# Nanobody edits against an Anaerolineae DUF5678 protein

The target was a DUF5678 domain-containing protein from Anaerolineae, possibly a single domain of it: MDEIPDSPPSTDLSPYLNRWIAIVRGRVVGVGLTAEQAERAAKRVRPKEKASVAFVDGAGKVVEKGQ

The starting binder was a nanobody (VHH): QVQLQESGGGLVQAGGSLRLSCAGSGRTFLINQMAWFRQAPGKEREFVSSIRLDNGKTVYRDSVKGRFTIARDNAANAVYLQMNSLKPEDTAVYYCAARLILTGKTYWGQGTQVTVSS

Predicted complex (target, then binder):
């Protein structure tokens, strides 16, 4: 099977349902009710890094159009 | 929704070197790990090397340790594989892969042929 060794497990998105998440290198570093809130939360943790934002829908799917 | 494109493959004599590149496009901000796999004719595809983008940790197949180096481009969504001291046994199609832990998906490139002649 084509598995990458020593991979971290898939992220549980249940805490983020119907929320915006801010992402740096595939990791959630901020969350909020709006994209701006998620981005600001990420800025507090990673002030020198640019985060991308995405919405997590009620089914736990990351819905985003490339921002 | 990540697309990967490999480049840098070719024909090289044993003992030679090649550098493979893998460029990502699309929703690349979701990528956590990038990896190289290879598949020789009639064999199963096998892991070669990986790098975690969050911490830079690398993993290598034992048979390539000391000869191959995986590294990422800080400007983004790209990795390369420096292959030194190539052997005929390294002949294969090399595939780039990207893993997204937020969605549980792995995306694959189309592959690039590496042929090492004796």
């Amino acid at each position: 099977m084509d598995e990458i060794p020593d991979s971290p497990p898939s992220t549980d998105l249940s805490p983020y349902l119907n929320r915006w998440i801010a992402i740096v290198r595939g990791r959630v570093v901020g969350v909020g009710l709006t994209a701006e809130q998620a981005e600001r939360a990420a800025k507090r943790v990673r002030p020198k890094e640019k985060a991308s934002v995405a919405f997590v829908d009620g089914a736990g799917k990351v819905v985003e159009k490339g921002q | 929704q990540v697309q990967l494109q490999e480049s840098g493959g070719g024909l090289v004599q044993a003992g030679g070197s090649l550098r493979l590149s893998c460029a990502g496009s699309g929703r690349t901000f979701l990528i956590n790990q990038m990896a190289w796999f290879r598949q020789a004719p009639g064999k199963e595809r096998e892991f070669v090397s990986s790098i975690r983008l969050d911490n830079g940790k690398t993993v290598y197949r034992d048979s390539v340790k000391g000869r191959f180096t995986i590294a990422r481009d800080n400007a983004a969504n790209a990795v390369y594989l420096q292959m030194n001291s190539l052997k005929p046994e390294d002949t294969a199609v090399y595939y780039c892969a990207a893993r997204l832990i937020l969605t549980g998906k792995t995306y694959w490139g189309q592959g690039t042929q590496v042929t090492v002649s004796s």

The site comprised the target's N-terminal loop, a turn at R25 and G26, and nearby strands. Initially, the binder's framework covered target D2 to P5, CDR3 followed P8 to T11, CDR2 met D6, R25 and R27, and CDR1 reached I23, S52 and E64. Numbering is sequential along each chain, with no antibody scheme applied, and every edit refers to the binder. All structures and binding effects here are computed estimates that only experiments could confirm.

## 1. V59L and I101L

V59L in CDR2 and I101L in CDR3 together were far superior to the start by the score. Valine had only grazed target P5 and D6, whereas the longer leucine packed against both. L101 kept the contact with target P8 and the backbone hydrogen bond to T11, and also reached target R27. Better surface filling probably helped, though neither edit was isolated. The pair became the current lead.

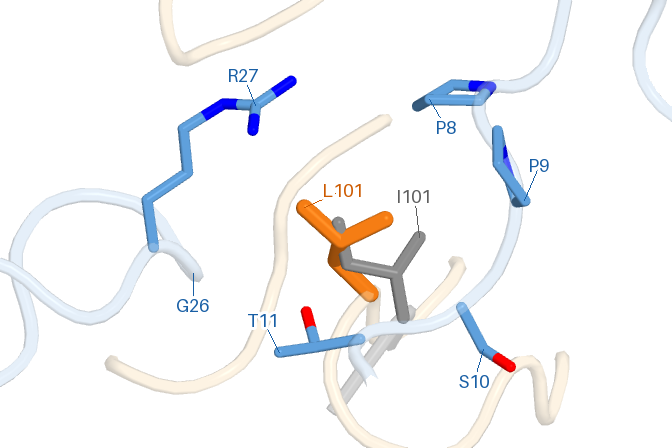
I101L beside target P8, T11 and R27, with the old side chain gray, the new one orange and target residues blue. Throughout, dashed lines are the polar contacts of just the one model drawn; the text follows the consensus of the predictions, so the two can differ.

## 2. R52F and L53F

R52F with L53F, both in CDR2, was expected to hurt binding. F52 removed a positive charge near target R27 but traded packing on P8 for D6, an acidic partner poorly suited to a phenyl ring. F53 lost leucine's packing and backbone hydrogen bond with target R25. Binder R27 also lost its hydrogen bond to target V62. Neither edit was kept.

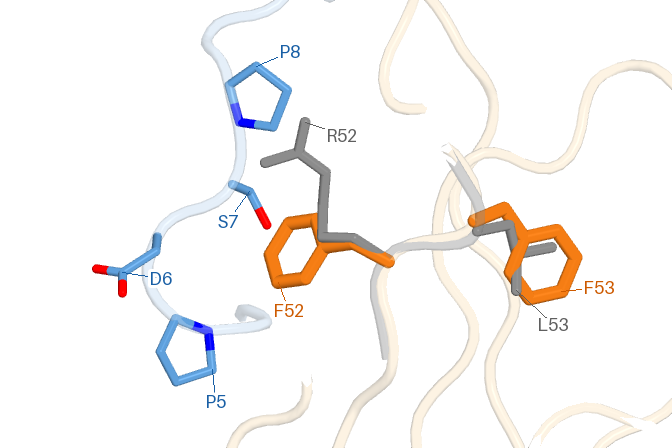
R52F and L53F near target D6 and P8, with the old binder laid onto the new pose.

## 3. T106L

By the score, T106L in CDR3 was inferior to the current lead. Leucine reached target I4, where threonine had made no lasting contact. However, binder L101 left target P8, and binder F29 and N32 lost hydrogen bonds to the backbone of target G26 and R25. These shifts may have outweighed the new packing, and the edit was dropped.

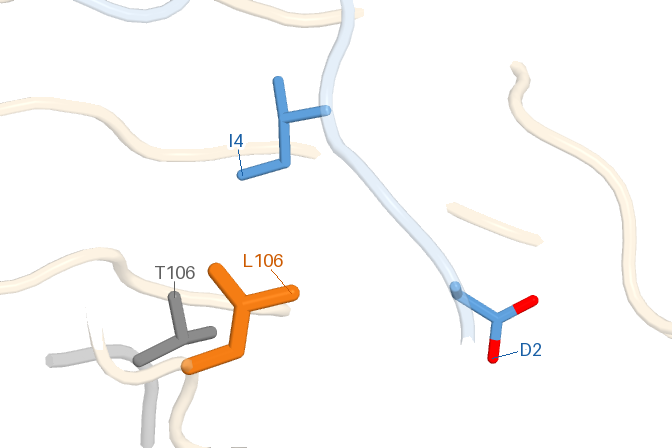
T106L with target D2 and I4.

## 4. L30M and S50Q

Combining L30M in CDR1 with S50Q in CDR2 left the score about level. Both original residues had only skimmed the target. M30 packed against target V62, while Q50 met I4 and hydrogen-bonded to the P5 backbone. The extra contacts brought no net predicted benefit, so the current lead stood.

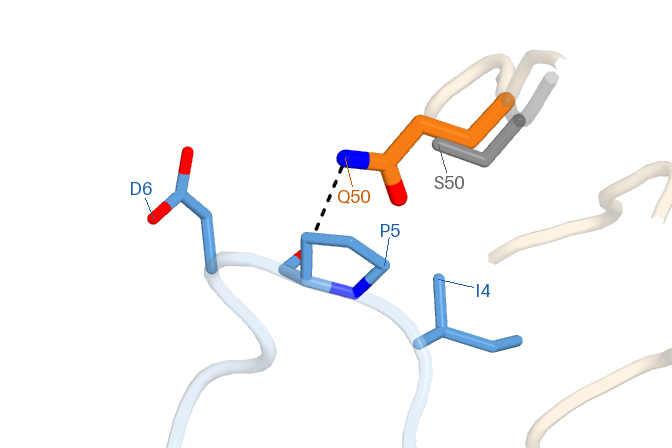
S50Q with target I4, P5 and D6.

## 5. I31L

The CDR1 edit I31L proved far inferior by the score and was discarded. Both isomers merely brushed target R25 and G26, so direct contacts did not explain the drop. Isoleucine's branching may have supported the loop's shape: binder F29 and N32 lost their hydrogen bonds to that turn as F29 and L30 gained packing on target V62.

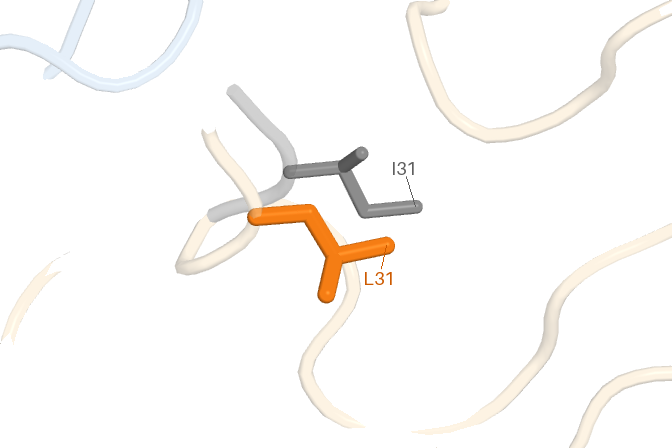
I31L, with no target residue close enough to be drawn.

## 6. L30H

L30H was expected to hurt binding severely. Leucine had rested lightly against target I23 and G26, and with histidine the complex could not be placed reliably. A polar ring may suit this partly hydrophobic spot poorly, but there were no dependable contacts to check. L30 stayed.

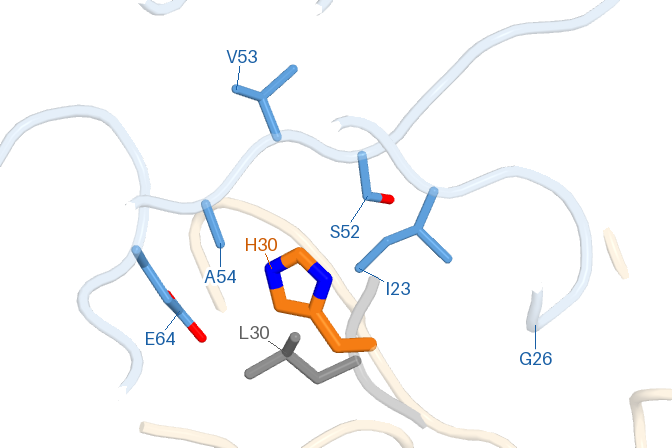
L30H with target I23, G26, S52 and A54.

## 7. G104A

Adding a methyl group to CDR3 through G104A gave an inferior score. Alanine, like glycine, scarcely met target S10. Binder R99 lost its packing on target S7, and CDR1 lost its hydrogen bonds to the R25–G26 turn. Glycine was retained; it may allow a backbone shape that other residues resist.

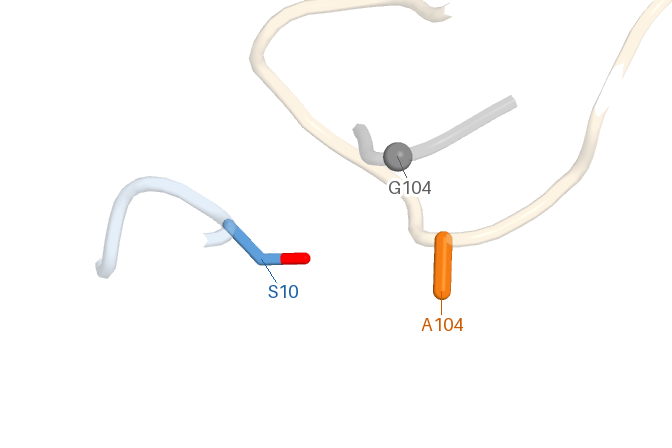
G104A next to target S10.

## 8. S50Y

S50Y was expected to hurt and was not kept. Serine had hardly reached target I4, while tyrosine packed against I4 and P5. The contacts alone did not account for the decline, but as in step 4, filling this space brought no evident reward.

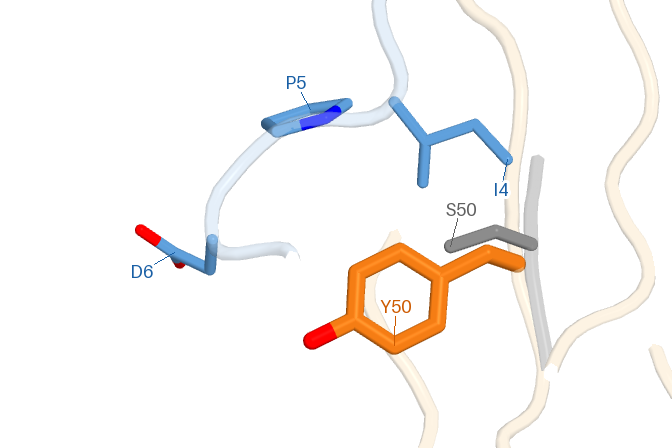
S50Y with target I4, P5 and D6.

## 9. R99E

Reversing a CDR3 charge with R99E made the design far inferior by the score. Arginine had lain against target S7 and hydrogen-bonded to the P8 backbone; the glutamate variant yielded no trustworthy pose. Glutamate cannot donate that bond and may also have been repelled by the target's acidic N-terminal loop. R99 remained.

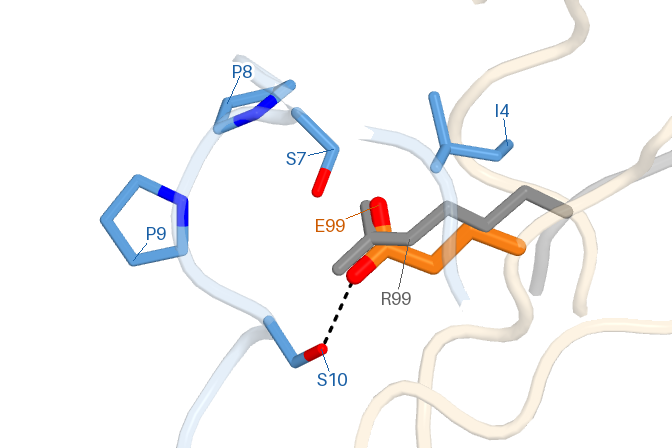
R99E with target S7, P8 and S10.

## 10. L102F

L102F in CDR3 was superior by the score and became the current lead. Leucine had touched target T11 and I23. Phenylalanine kept T11 and gave up I23 for L13, Y16, I21, V28 and V62, a hydrophobic patch that plausibly suited a broad nonpolar ring. Binder D54 gained a backbone hydrogen bond with target R25. CDR1 lost its hydrogen bonds to the R25–G26 turn here too, so that loss did not always mean a poorer design.

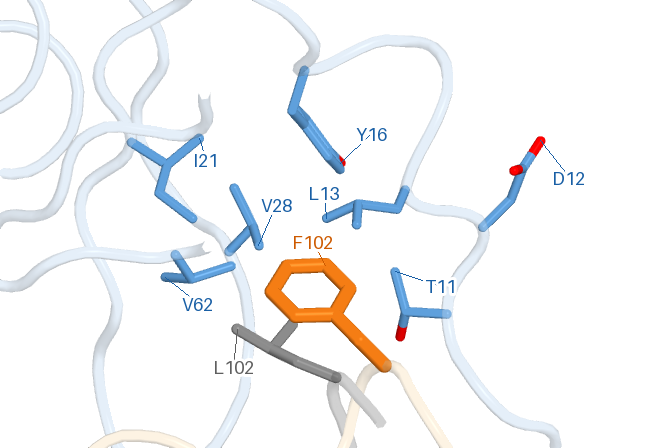
L102F with target T11, L13, Y16, I21, V28 and V62.

## 11. G104R

A large predicted loss of binding followed G104R, which was rejected. Arginine made no more use of target S10 than glycine had. Binder R99 exchanged its hydrogen bond to the target P8 backbone for one to S7, and binder L53 stopped packing on target R25. As with alanine, a side chain here seemed to disturb contacts elsewhere.

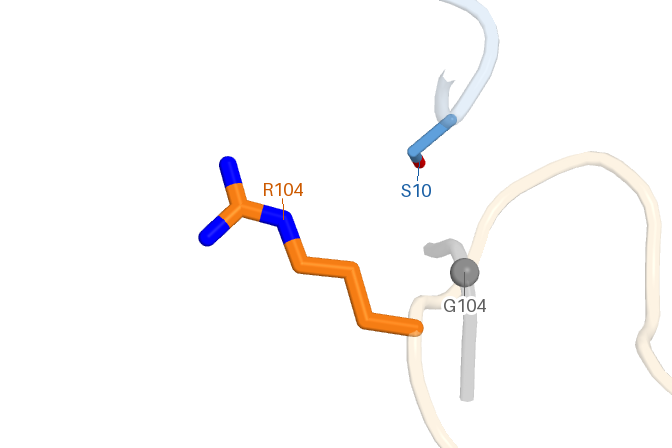
G104R next to target S10.

## 12. T106L

On the background containing F102, T106L was expected to help, and it joined the current lead. Leucine again supplied hydrophobic packing on target I4 that threonine lacked, and the only contact lost was between binder L59 and target D6. The CDR1 hydrogen bonds forfeited in step 3 were already gone, so the same packing may now have come at less cost.

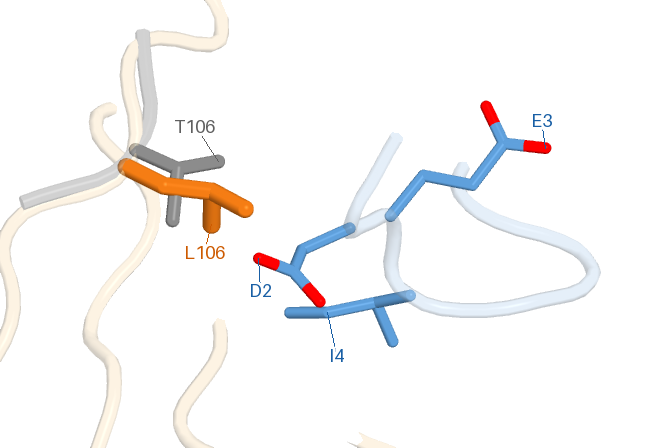
T106L with target D2, E3 and I4.

## 13. R99I and F102Y

The CDR3 pair R99I and F102Y was far inferior by the score. I99 packed on target I4 but abandoned S7 and the hydrogen bond to P8. Y102 held only target L13 and V62, perhaps because its hydroxyl was hard to bury in the hydrophobic patch. Either change could have caused the drop, and both were discarded.

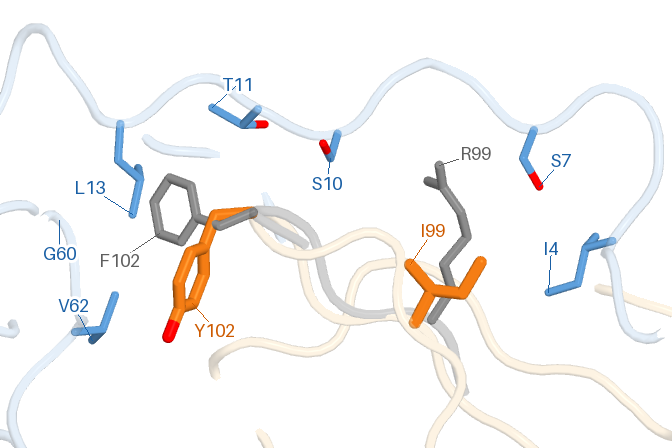
R99I and F102Y with target I4, S7, L13 and V62.

## 14. F29R

F29R in CDR1 was expected to hurt badly. Phenylalanine had spread across target I23, S52, A54, V62 and E64, whereas arginine left the binding pose uncertain. Despite the nearby acidic E64, this surface appeared to need a broad nonpolar side chain. F29 was kept.

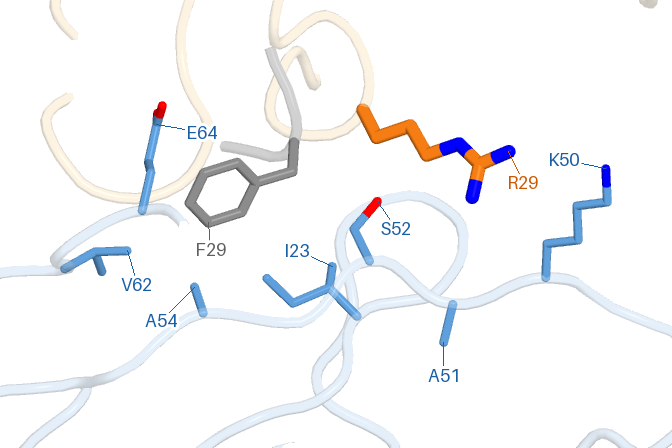
F29R with target I23, S52, A54, V62 and E64.

## 15. R27K

The score was essentially unchanged by R27K in the binder's CDR1. Lysine made the same hydrogen bond to the target V62 backbone, suggesting that either long, basic donor could serve. The current lead kept arginine.

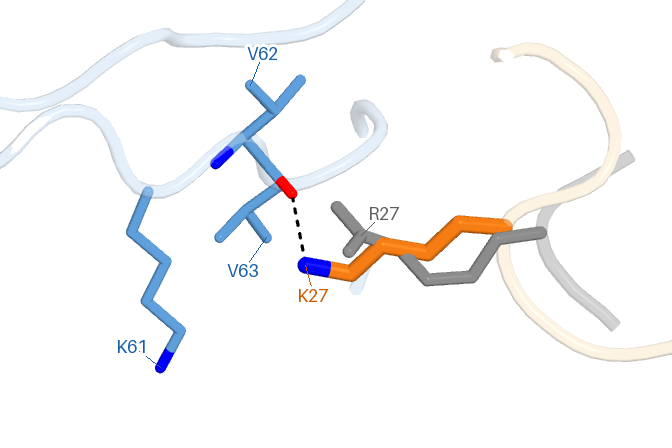
Binder R27K with target K61, V62 and V63.

## 16. F29L

With F29L, the design was inferior by the score and was set aside. Leucine preserved packing on target I23, S52 and E64 but missed A54 and V62, although binder L30 picked up V62. The decline was milder than with arginine, consistent with a need for both nonpolar character and the ring's breadth.

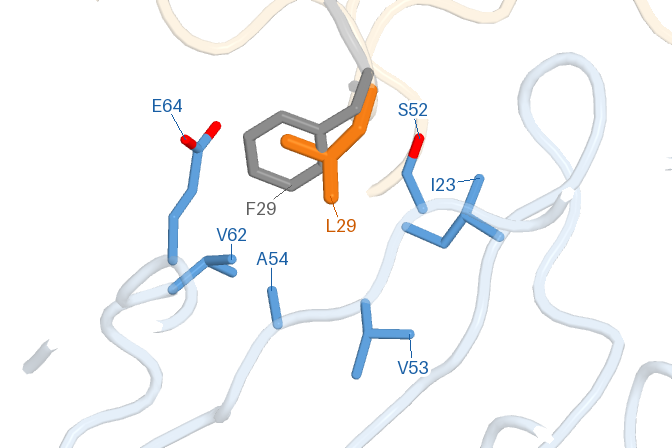
F29L with target I23, S52, A54, V62 and E64.

## 17. D54S and F102Q

D54S in CDR2 together with F102Q was expected to hurt substantially. Serine lost the salt bridge to target R27 and the backbone-to-backbone hydrogen bond with R25. Polar Q102 hydrogen-bonded to the target G60 backbone but retained only L13 of the hydrophobic patch. A new salt bridge from binder R52 to target D6 did not compensate. The edits could not be judged separately, and neither was carried forward.

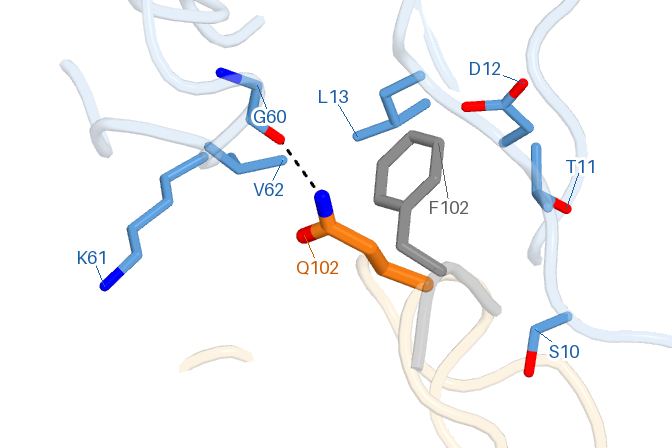
F102Q with target T11, L13, G60 and V62.

## 18. L53M

L53M came out far inferior by the score, so leucine stayed. Methionine still packed on target R25, but the backbone hydrogen bond to that residue disappeared, as it had with F53 in step 2. Leucine's shape may have held the CDR2 backbone in position for that bond.

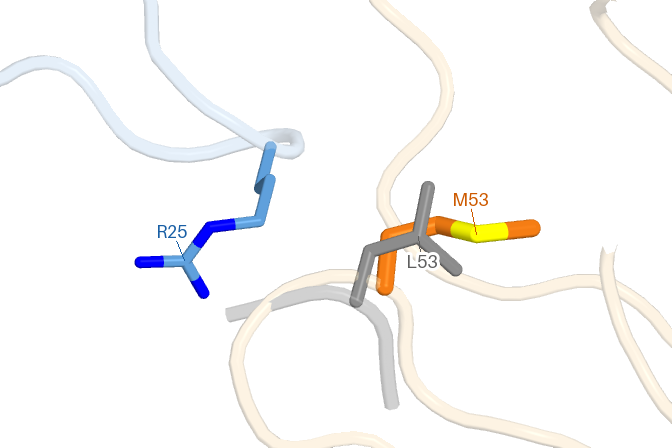
L53M beside target R25.

## 19. L30Q

L30Q was expected to hurt and was not adopted. Leucine had brushed target I23 and V62, and glutamine grazed only V62. Alongside the histidine and methionine results, this suggested a preference for a nonpolar residue even at this marginal contact.

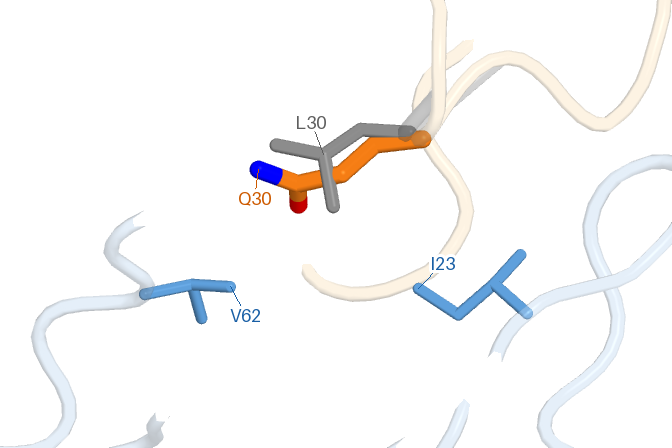
L30Q with target I23 and V62.

## What the predictions favor

The best design came from step 12 and carried V59L, I101L, L102F and T106L. It was far superior to the start by the score, with a confidently predicted interface.

Final sequence: QVQLQESGGGLVQAGGSLRLSCAGSGRTFLINQMAWFRQAPGKEREFVSSIRLDNGKTLYRDSVKGRFTIARDNAANAVYLQMNSLKPEDTAVYYCAARLLFTGKLYWGQGTQVTVSS

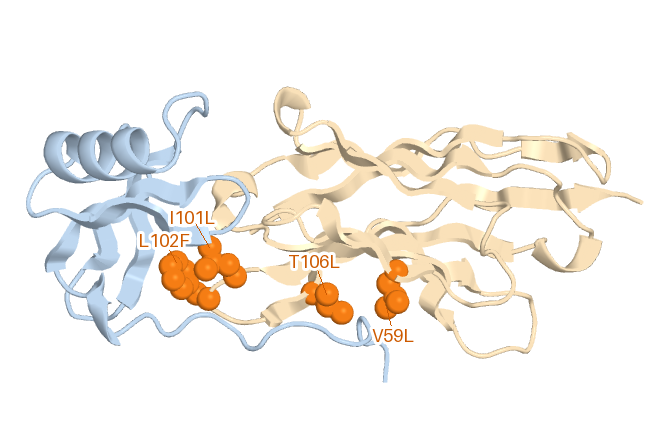
The whole final complex, with the target pale blue, the binder pale orange and side chains that differ from the start as orange spheres.

The predictions favored phenylalanine at two hydrophobic anchors: binder 102 against target L13, Y16, I21, V28 and V62, and binder 29 across target I23, S52, A54 and V62. Leucines at binder 59 and 101, tested only together, suited target P5 and the surface around T11. Leucine at binder 106 suited target I4, but helped only once F102 was present.

The favored polar contacts were binder R99 donating to the target P8 backbone, arginine or lysine at binder 27 donating to the target V62 backbone, and binder L53 and D54 holding target R25 and R27. Binder F37, R45, F47 and W108 covered target D2 to P5 but were never varied.

The predictions argued against polar or charged replacements at binder 29 and 30 and, less certainly, 102. They also disfavored replacing binder I31, L53, R99 or G104 with the residues tried, or placing a bulky ring at binder 50. Extra contacts alone did not ensure better predicted binding.